Side-chain swaps in a minibinder against a DUF4920 protein

The target was a DUF4920 domain-containing protein from Bacteroidota, possibly just one domain of it: MNYQSFGEKISDENIITPDQMMAKYKVMKEGDTTNVKFKAKVNSVCQKMGCWMRLDMGEMESLVKFRDYGFFMPKDIAGQEVIVQGKAFVELTSIEDLKHRAEDAGKSQKEIDAITDTEFSYSFISEGVLLVENP

The starting design was a 71-residue minibinder with three helices: GEELSEEELYELAARLARRIKRTYRNTYGEDISKEELEEFLREAMADILKRKGKYKYITKETIKKIIEDLN

Co-folded model of the target and the binder:
């Protein structure tokens, strides 16, 4: 198995599955963190600078960012598998913050005013990543 | 949550900006544009401050001034 390593060097041992990671997220509350290593397919990567990626866990995604912005991922790895090691946690984004995000994105006032629900996300701060290379 | 002083905010922004520039260059072999840095620095600061319970909304103009002062 060929890997490209990003950030801190991590091993390919003691890896949980996407289903196992999803099960962990589902029982977590705000403030909970867990240290974990899991493998998943990359659904998408930040096209501006590779500073986040979304990993496939089936009907939900893990939003992965990189500790201290010390490394970024290549932009063109959607569809490939990665192993990530770091801290998993859950985030609730307030309506106020969602409106600020929409304002920054240039949304109309009508679109901003339509924001009435909080957003829940499954988040991860990765210390290192192994990218599975295709021969 | 708690707010950082203006000076602490500036120092955080300066450290993050330098780190983002270095990481971008190491990743892509070229310098990040000023425009991309301005946009991303705001997101990065919001992210870190939110996790520390110290989130403060930061305007695009404030970020622009910080980046200009770093040069």
């Amino acid at each position: 198995m060929n890997y490209q390593s990003f950030g801190e060097k991590i091993s390919d041992e003691n890896i949980i599955t996407p289903d196992q990671m999803m099960a962990k997220y589902k029982v977590m509350k705000e403030g909970d963190t867990t240290n974990v290593k899991f493998k998943a397919k990359v659904n998408s990567v930040c096209q501006k600078m590779g500073c986040w990626m979304r990993l496939d866990m089936g009907e939900m995604e893990s939003l992965v960012k990189f500790r201290d912005y010390g490394f970024f991922m290549p932009k063109d790895i959607a569809g490939q598998e990665v192993i990530v090691q770091g801290k998993a946690f859950v985030e609730l984004t307030s309506i106020e913050d969602l409106k600020h995000r929409a304002e920054d994105a240039g949304k109309s006032q009508k679109e901003i005013d339509a924001i009435t629900d909080t957003e829940f996300s499954y988040s991860f701060i990765s210390e290192g990543v192994l990218l599975v290379e295709n021969p | 949550g708690e707010e950082l002083s203006e000076e602490e905010l500036y120092e955080l922004a300066a450290r993050l900006a330098r780190r983002i520039k270095r990481t971008y260059r190491n990743t892509y072999g070229e310098d990040i544009s000023k425009e991309e840095l301005e946009e991303f620095l705001r997101e990065a600061m919001a992210d870190i401050l939110k996790r520390k319970g110290k989130y403060k909304y930061i305007t695009k103009e404030t970020i622009k001034k910080i980046i200009e002062d770093l040069n």

The site combined greasy loops with a charged helix. On the target's loops, M49 met binder Y24, Y28, I32 and F40, while the target's stretch from D68 to F72 lay against binder residues including R19, T23, A44 and I48. On the target's helix, D97 and D104 formed salt bridges with binder K50 and R42, respectively.

Every structure and every verdict on binding here came from computation, not experiment. At each step, a script made several swaps in the baseline, the best design so far, so any explanation that singles out one swap is an inference.

Step 1, L16M/E39K/Y57F, was expected to hurt, and the starting design stayed the baseline. Binder E39 had formed a salt bridge with target K48, and lysine put two positive charges side by side instead. Binder F57 still lay against target H100 but lacked the hydroxyl for a hydrogen bond to target D104. These losses probably outweighed the closer fit of binder M16 against target Y69.

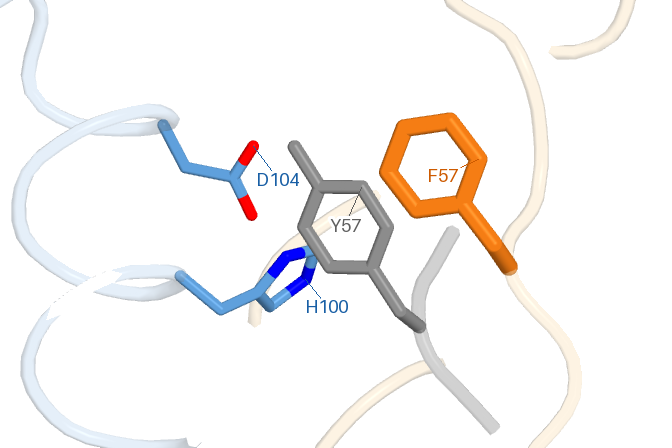
Y57F near target H100 and D104, with the old side chain in gray, the new one in orange and target residues in blue. Here and below, any dashes link polar atoms that lie close in one sampled model; a bond that most other predictions lack is treated as absent in the text.

Step 2 made R19T/Y28F/A46W/K60R, which was expected to help, and all four swaps entered the baseline. On helix 2, W46 reached target D97 and R101, offering a broad surface where alanine had made no lasting contact. Binder R60 lay against target D104 and G106. The old residues at binder positions 19, 28 and 60 had all hydrogen-bonded to the target backbone, so those bonds were apparently dispensable. Binder F28 kept its ring against target M49 and K75.

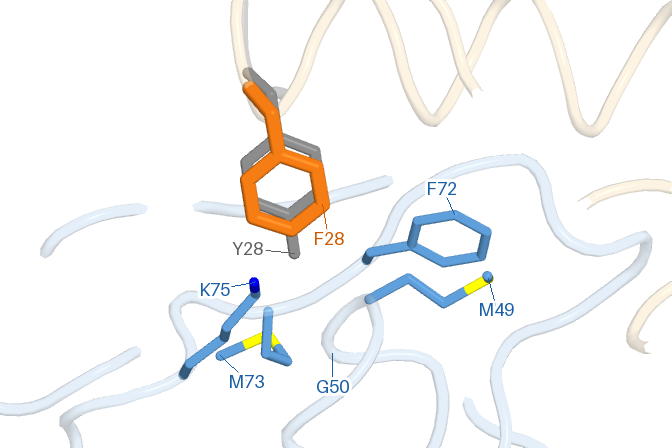
Y28F among target M49, G50, F72, M73 and K75.

In step 3, T19Y/I20Y/W46D was expected to hurt badly and was discarded. The binder could no longer be placed reliably, leaving no new contacts to inspect. Its T19 and I20 had only grazed the loop around target Y69, and two tyrosines may have crowded it. Binder D46 also put an acid where tryptophan had rested on the target's acidic D97.

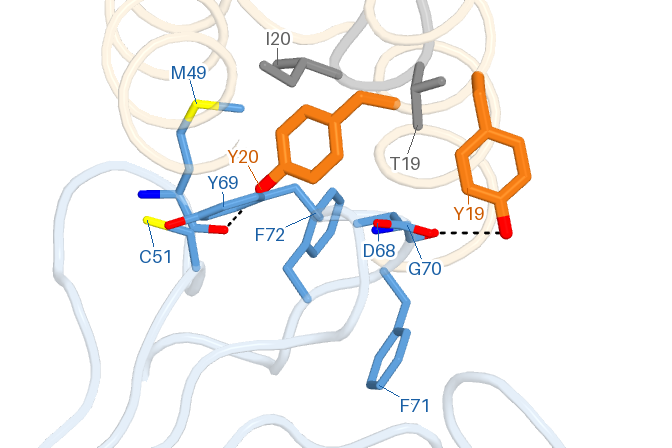
I20Y and T19Y with target M49, C51 and D68 through F72.

Step 4 tried F40R/E43D/Y57Q, a set that was expected to hurt and was not kept. Binder F40 had nestled among target M49, C51, Y69 and F72. Arginine retained only M49 and brought its charge close to target K48, a likely mismatch. The shorter binder D43 lost a salt bridge to target R101, and Q57 let go of target H100.

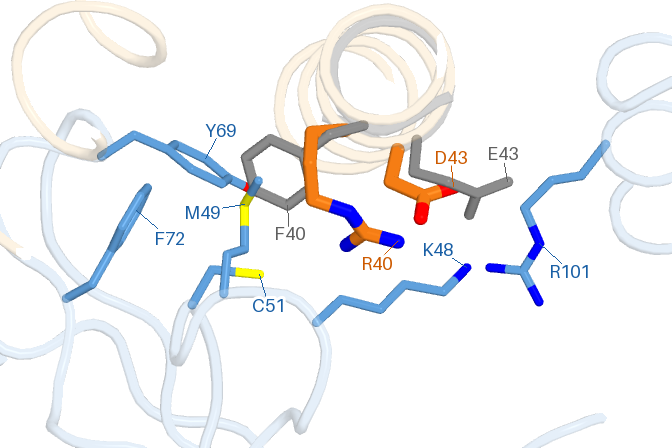
F40R and E43D beside target K48, M49, C51, Y69, F72 and R101.

Y24L/E39I/R51K, in step 5, was expected to hurt a great deal, so the baseline held. Binder L24 still touched target M49, but two salt bridges disappeared: binder E39 to target K48, and binder R51 to target E91. The new lysine lay against target F89 and I125. Lost charge pairing may have contributed, though the contacts hardly explained so large a drop.

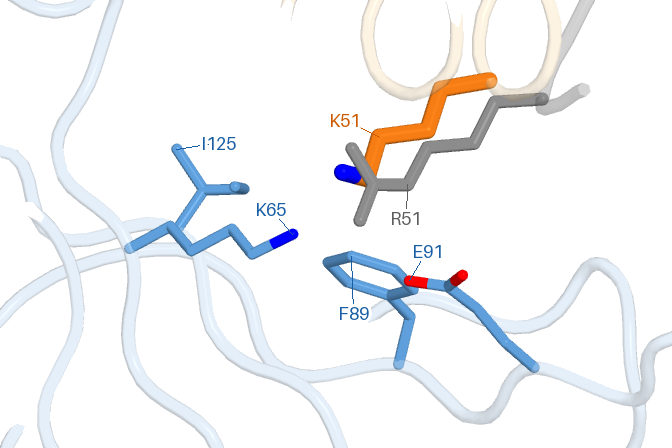
R51K with target K65, F89, E91 and I125.

Step 6 introduced T19H/T23W/E43Y. It was expected to hurt severely and was dropped, with no dependable model of the complex. Binder T23 had sat snugly against target G70, F71 and F72, where tryptophan probably had too little room. Tyrosine at binder position 43 also removed the charge that had paired with target R101.

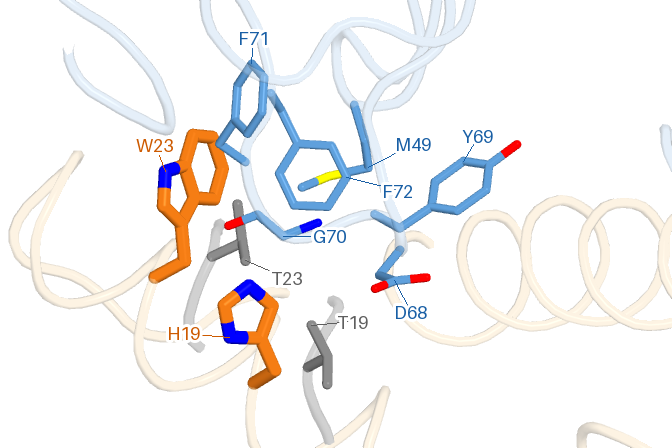
T23W and T19H near target M49 and D68 through F72.

Step 7, L16I/F40M/W46H/R60S, was expected to hurt and left the baseline unchanged. Binder M40 kept all of phenylalanine's partners, though a flexible chain may have filled the space less well than a ring. Binder I16 lost target Y69, S60 only brushed target D104, and H46 traded the tryptophan's contacts for a hydrogen bond and packing with that same aspartate. Thinner packing overall was a plausible cause.

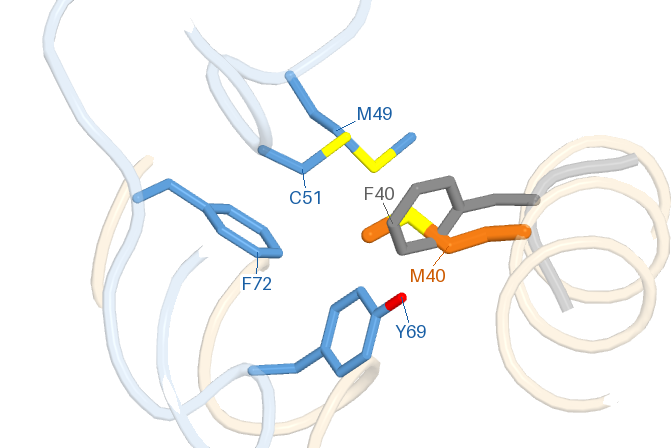
F40M amid target M49, C51, Y69 and F72.

Next, step 8 brought T23A/E43P/Y55R, which was expected to help and became the baseline. Binder A23 gave up a hydrogen bond to the backbone of target Y69 yet still fitted against G70, F71 and F72, suggesting that small size was enough there. In a binder loop, R55 formed salt bridges with target E96 and D97, where tyrosine had been idle. That may have offset binder P43, which lost the bridge to target R101 and could have strained helix 2.

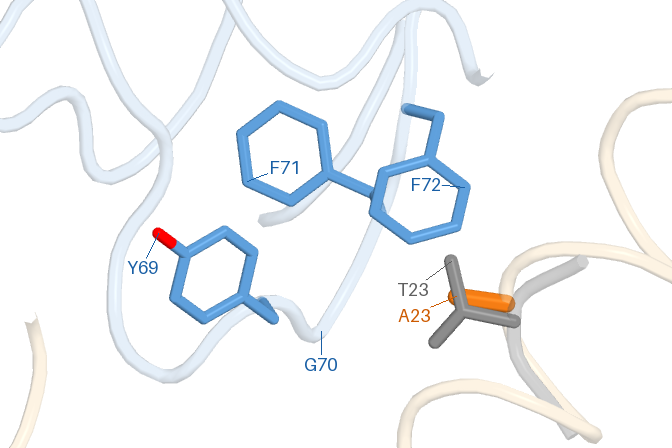
T23A against target Y69, G70, F71 and F72.

The swaps of step 9, I32T/E36L/I48R, were expected to hurt substantially and were set aside. Binder I32 had covered target M49, and binder I48 had rested on target D68 and Y69. Their more polar replacements scarcely reached those partners. Binder L36 gained contact with target K48 and M49, but apparently could not make up for the two isoleucines.

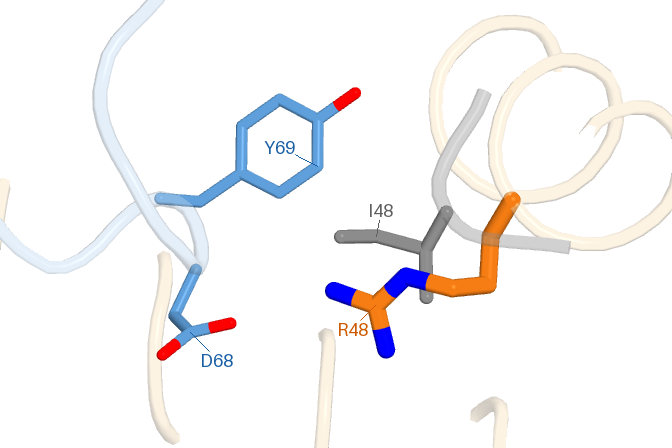
I48R next to target D68 and Y69.

Step 10 combined F28I/K50E/R51V and was expected to hurt badly, so it was rejected. No trustworthy binding arrangement emerged, but the old contacts suggested what was at stake. Binder F28 had lain on target M49 and K75, while binder R51 had hydrogen-bonded to the backbone of target F66 and leaned on I125. K50E also turned the salt-bridge partner of target E91 into a like charge.

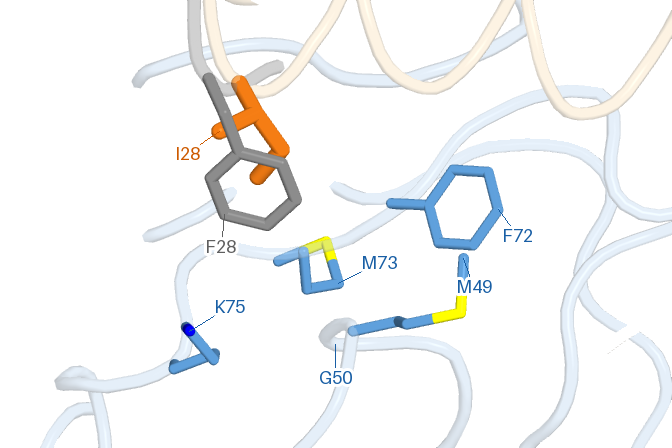
F28I with target M49, G50, F72, M73 and K75.

In step 11, W46P/R51Y/R55K/Y57K was expected to hurt heavily and went no further. Binder positions 46, 55 and 57 all lost their hold on the target's E96, D97 and H100 patch, even though K55 remained positive. Binder Y51 touched target F89 and I125 but lacked arginine's bond to the target backbone. A second proline may also have distorted helix 2.

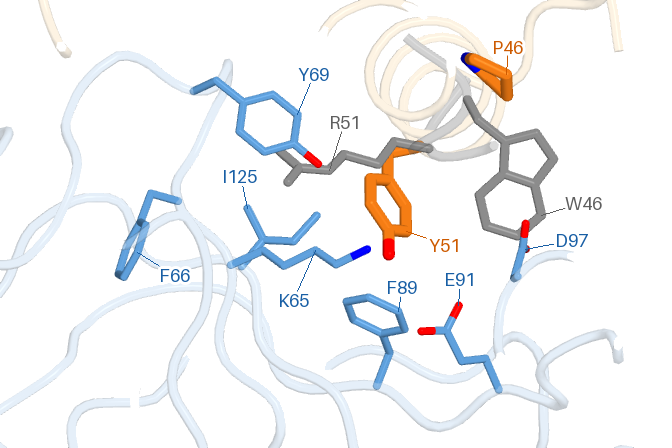
R51Y and W46P with target K65, F66, Y69, F89, E91, D97 and I125.

Step 12, L12F/E38K/I48L, was expected to help, and all three swaps were carried forward. Neither binder position 12 nor 38 held a stable target contact before or after, and L48 rested on target D68 and Y69 as isoleucine had. Elsewhere, binder R60 gained target H100 and a salt bridge to D104, while binder W46 and Y57 lost their packing on that helix. The contacts gave no clear reason for the gain.

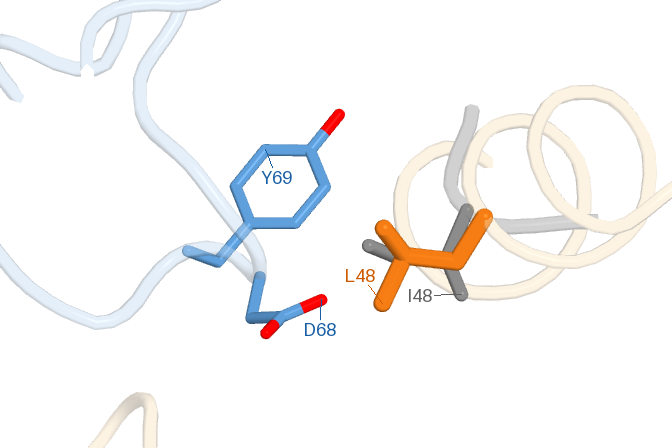
I48L alongside target D68 and Y69.

Step 13 made G1N/T19R/K50Y/R60K. Together these were expected to hurt, and none was kept. Binder R19 recovered its hydrogen bond to the backbone of target D68, K60 preserved the previous arginine's contacts, and N1 stayed clear of the interface. The visible loss was the salt bridge from binder K50 to target E91, which an uncharged tyrosine could not make and which may have outweighed the restored bond.

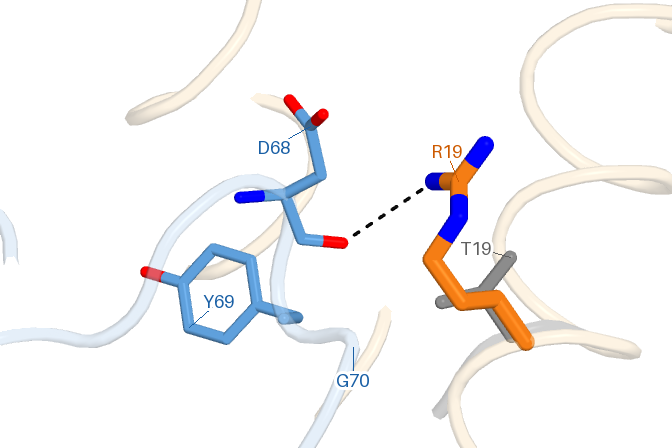
T19R beside target D68, Y69 and G70.

T27K/F28I/R42F/K50V followed in step 14 and was expected to hurt greatly, leaving the baseline in place. On helix 1, K27 kept target F72 but lost M73, and I28 reached neither target M49 nor K75 as the ring had. On helix 2, the hydrophobic F42 and V50 gave up salt bridges to target D104 and E91. Both the greasy and the charged parts of the interface seemed to suffer.

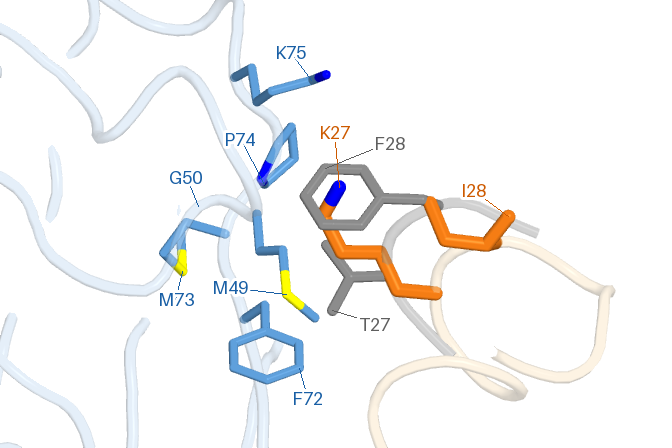
T27K and F28I near target M49, G50 and F72 through K75.

Step 15, E39H/R42Y/L48F/R55T, was expected to hurt by a wide margin and was discarded. Despite its size, binder F48 lost target Y69 and only skimmed D68, suggesting that shape mattered more than bulk there. Binder Y42 and T55 could not keep the arginines' salt bridges to target D104 and D97. Binder position 39 had no lasting contact either way.

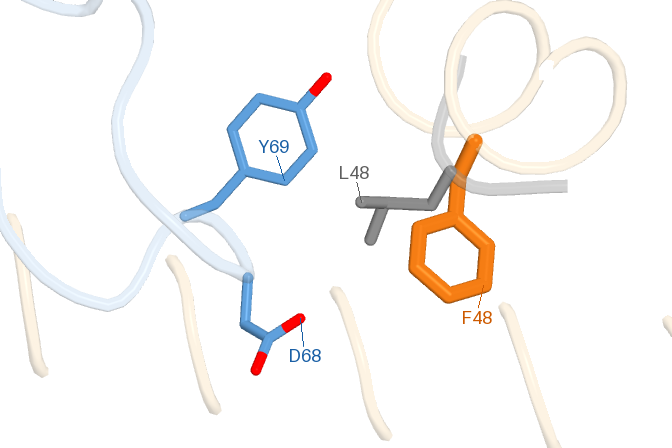
L48F with target D68 and Y69.

In step 16 came Y24F/I32V/R51F/R60N, which was expected to hurt sharply and was not adopted. Binder F24 still lay on target M49 and F72, making it the least obvious culprit. The shorter V32 hardly reached target M49. Binder F51 and N60 fell out of contact, surrendering the arginines' hold on target F66 and I125, and on target H100 and D104.

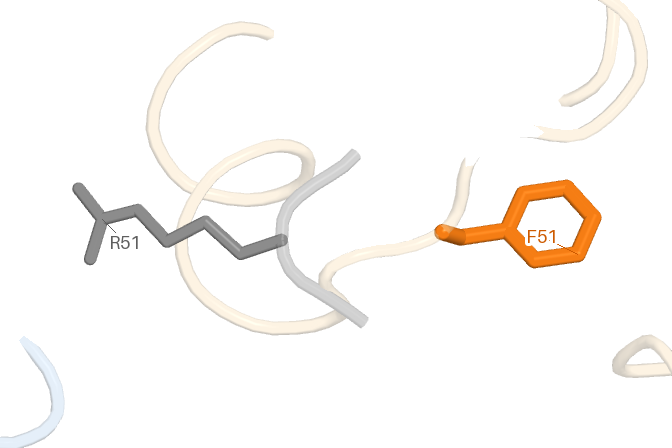
R51F, with the old binder laid onto the new pose and no target residue near enough to draw.

Step 17, K21R/K52Y/E68D, was expected to make little difference, so the baseline stood. The swaps at binder positions 21 and 68 conserved charge and had no stable contact with the target. Binder Y52 added a hydrogen bond to target D68, which lysine had only grazed. Such a bond may offer little when water can satisfy the same groups.

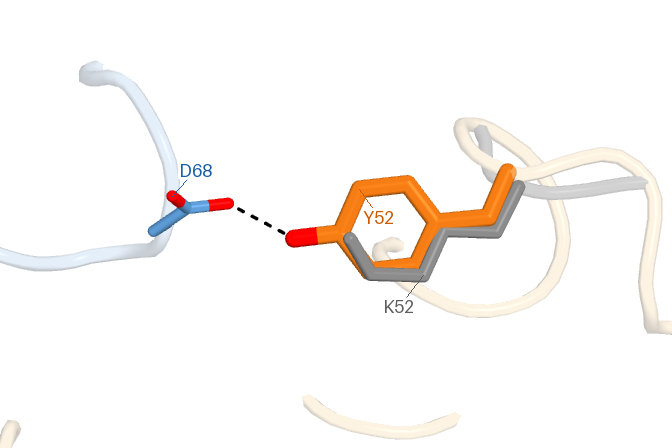
K52Y next to target D68.

Step 18 tried I20W/T27M/K50I/R60Q, which was expected to hurt considerably and was dropped. Helix 1 did gain partners: W20 spread over target M49, Y69 and F72, and M27 added target F6 and P74. But binder I50 and Q60 lost the salt bridges to target E91 and D104, and binder L16, A23 and R51 each lost an interaction. The extra bulk may have nudged the binder out of its seat.

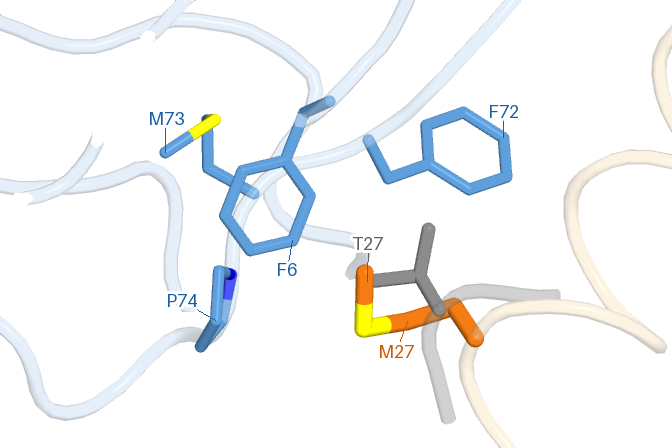
T27M among target F6, F72, M73 and P74.

Step 19, Y24G/F40N/L48F/R60W, was expected to hurt severely and was rejected. The binder had no reliable placement on the target. Glycine and asparagine removed two rings that had flanked target M49, probably hollowing out the hydrophobic center, while tryptophan removed a charge that had paired with target D104.

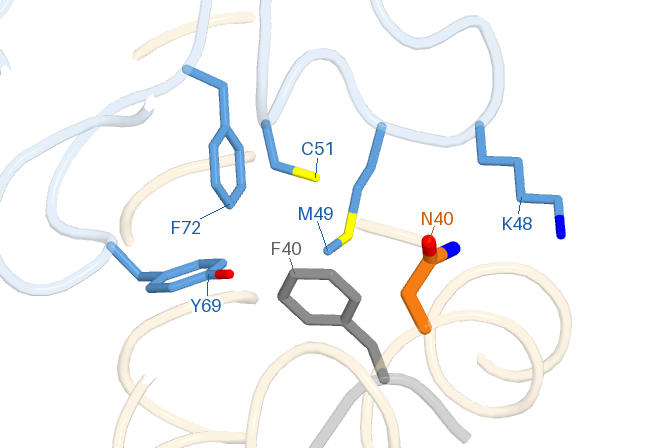
F40N with target K48, M49, C51, Y69 and F72.

The best design was therefore the baseline from step 12, carrying L12F/R19T/T23A/Y28F/E38K/E43P/A46W/I48L/Y55R/K60R. It was predicted to be far better than the start, with a confidently modelled interface. Its sequence was: GEELSEEELYEFAARLARTIKRAYRNTFGEDISKEELKEFLRPAMWDLLKRKGKRKYITRETIKKIIEDLN

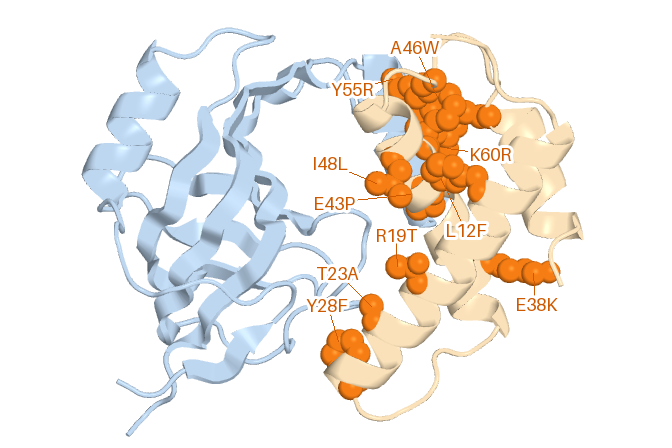
The whole final complex, with the target in pale blue, the binder in pale orange and side chains that differ from the start as orange spheres.

The predictions favored a closely fitted hydrophobic face over target M49, Y69 and F72. On the binder, that meant aromatic rings at 24, 28 and 40, aliphatic side chains at 16, 20, 32 and 48, and small residues at 23, 27 and 44, with D47 hydrogen-bonding to target Y69. Around that face they favored long, positive side chains: binder R42 and R60 for target D104, K50 for target E91, R55 for target D97, and R51 for the backbone of target F66.

They disfavored sets of swaps that crowded binder positions 19, 20 or 23 with large rings, made 32, 40 or 48 polar, or stripped away those positive charges. Every set that replaced binder R51, even with lysine, was expected to hurt greatly. No swap was tested alone, but across the combinations the predictions favored keeping the snug center and its salt bridges over adding contacts at their expense.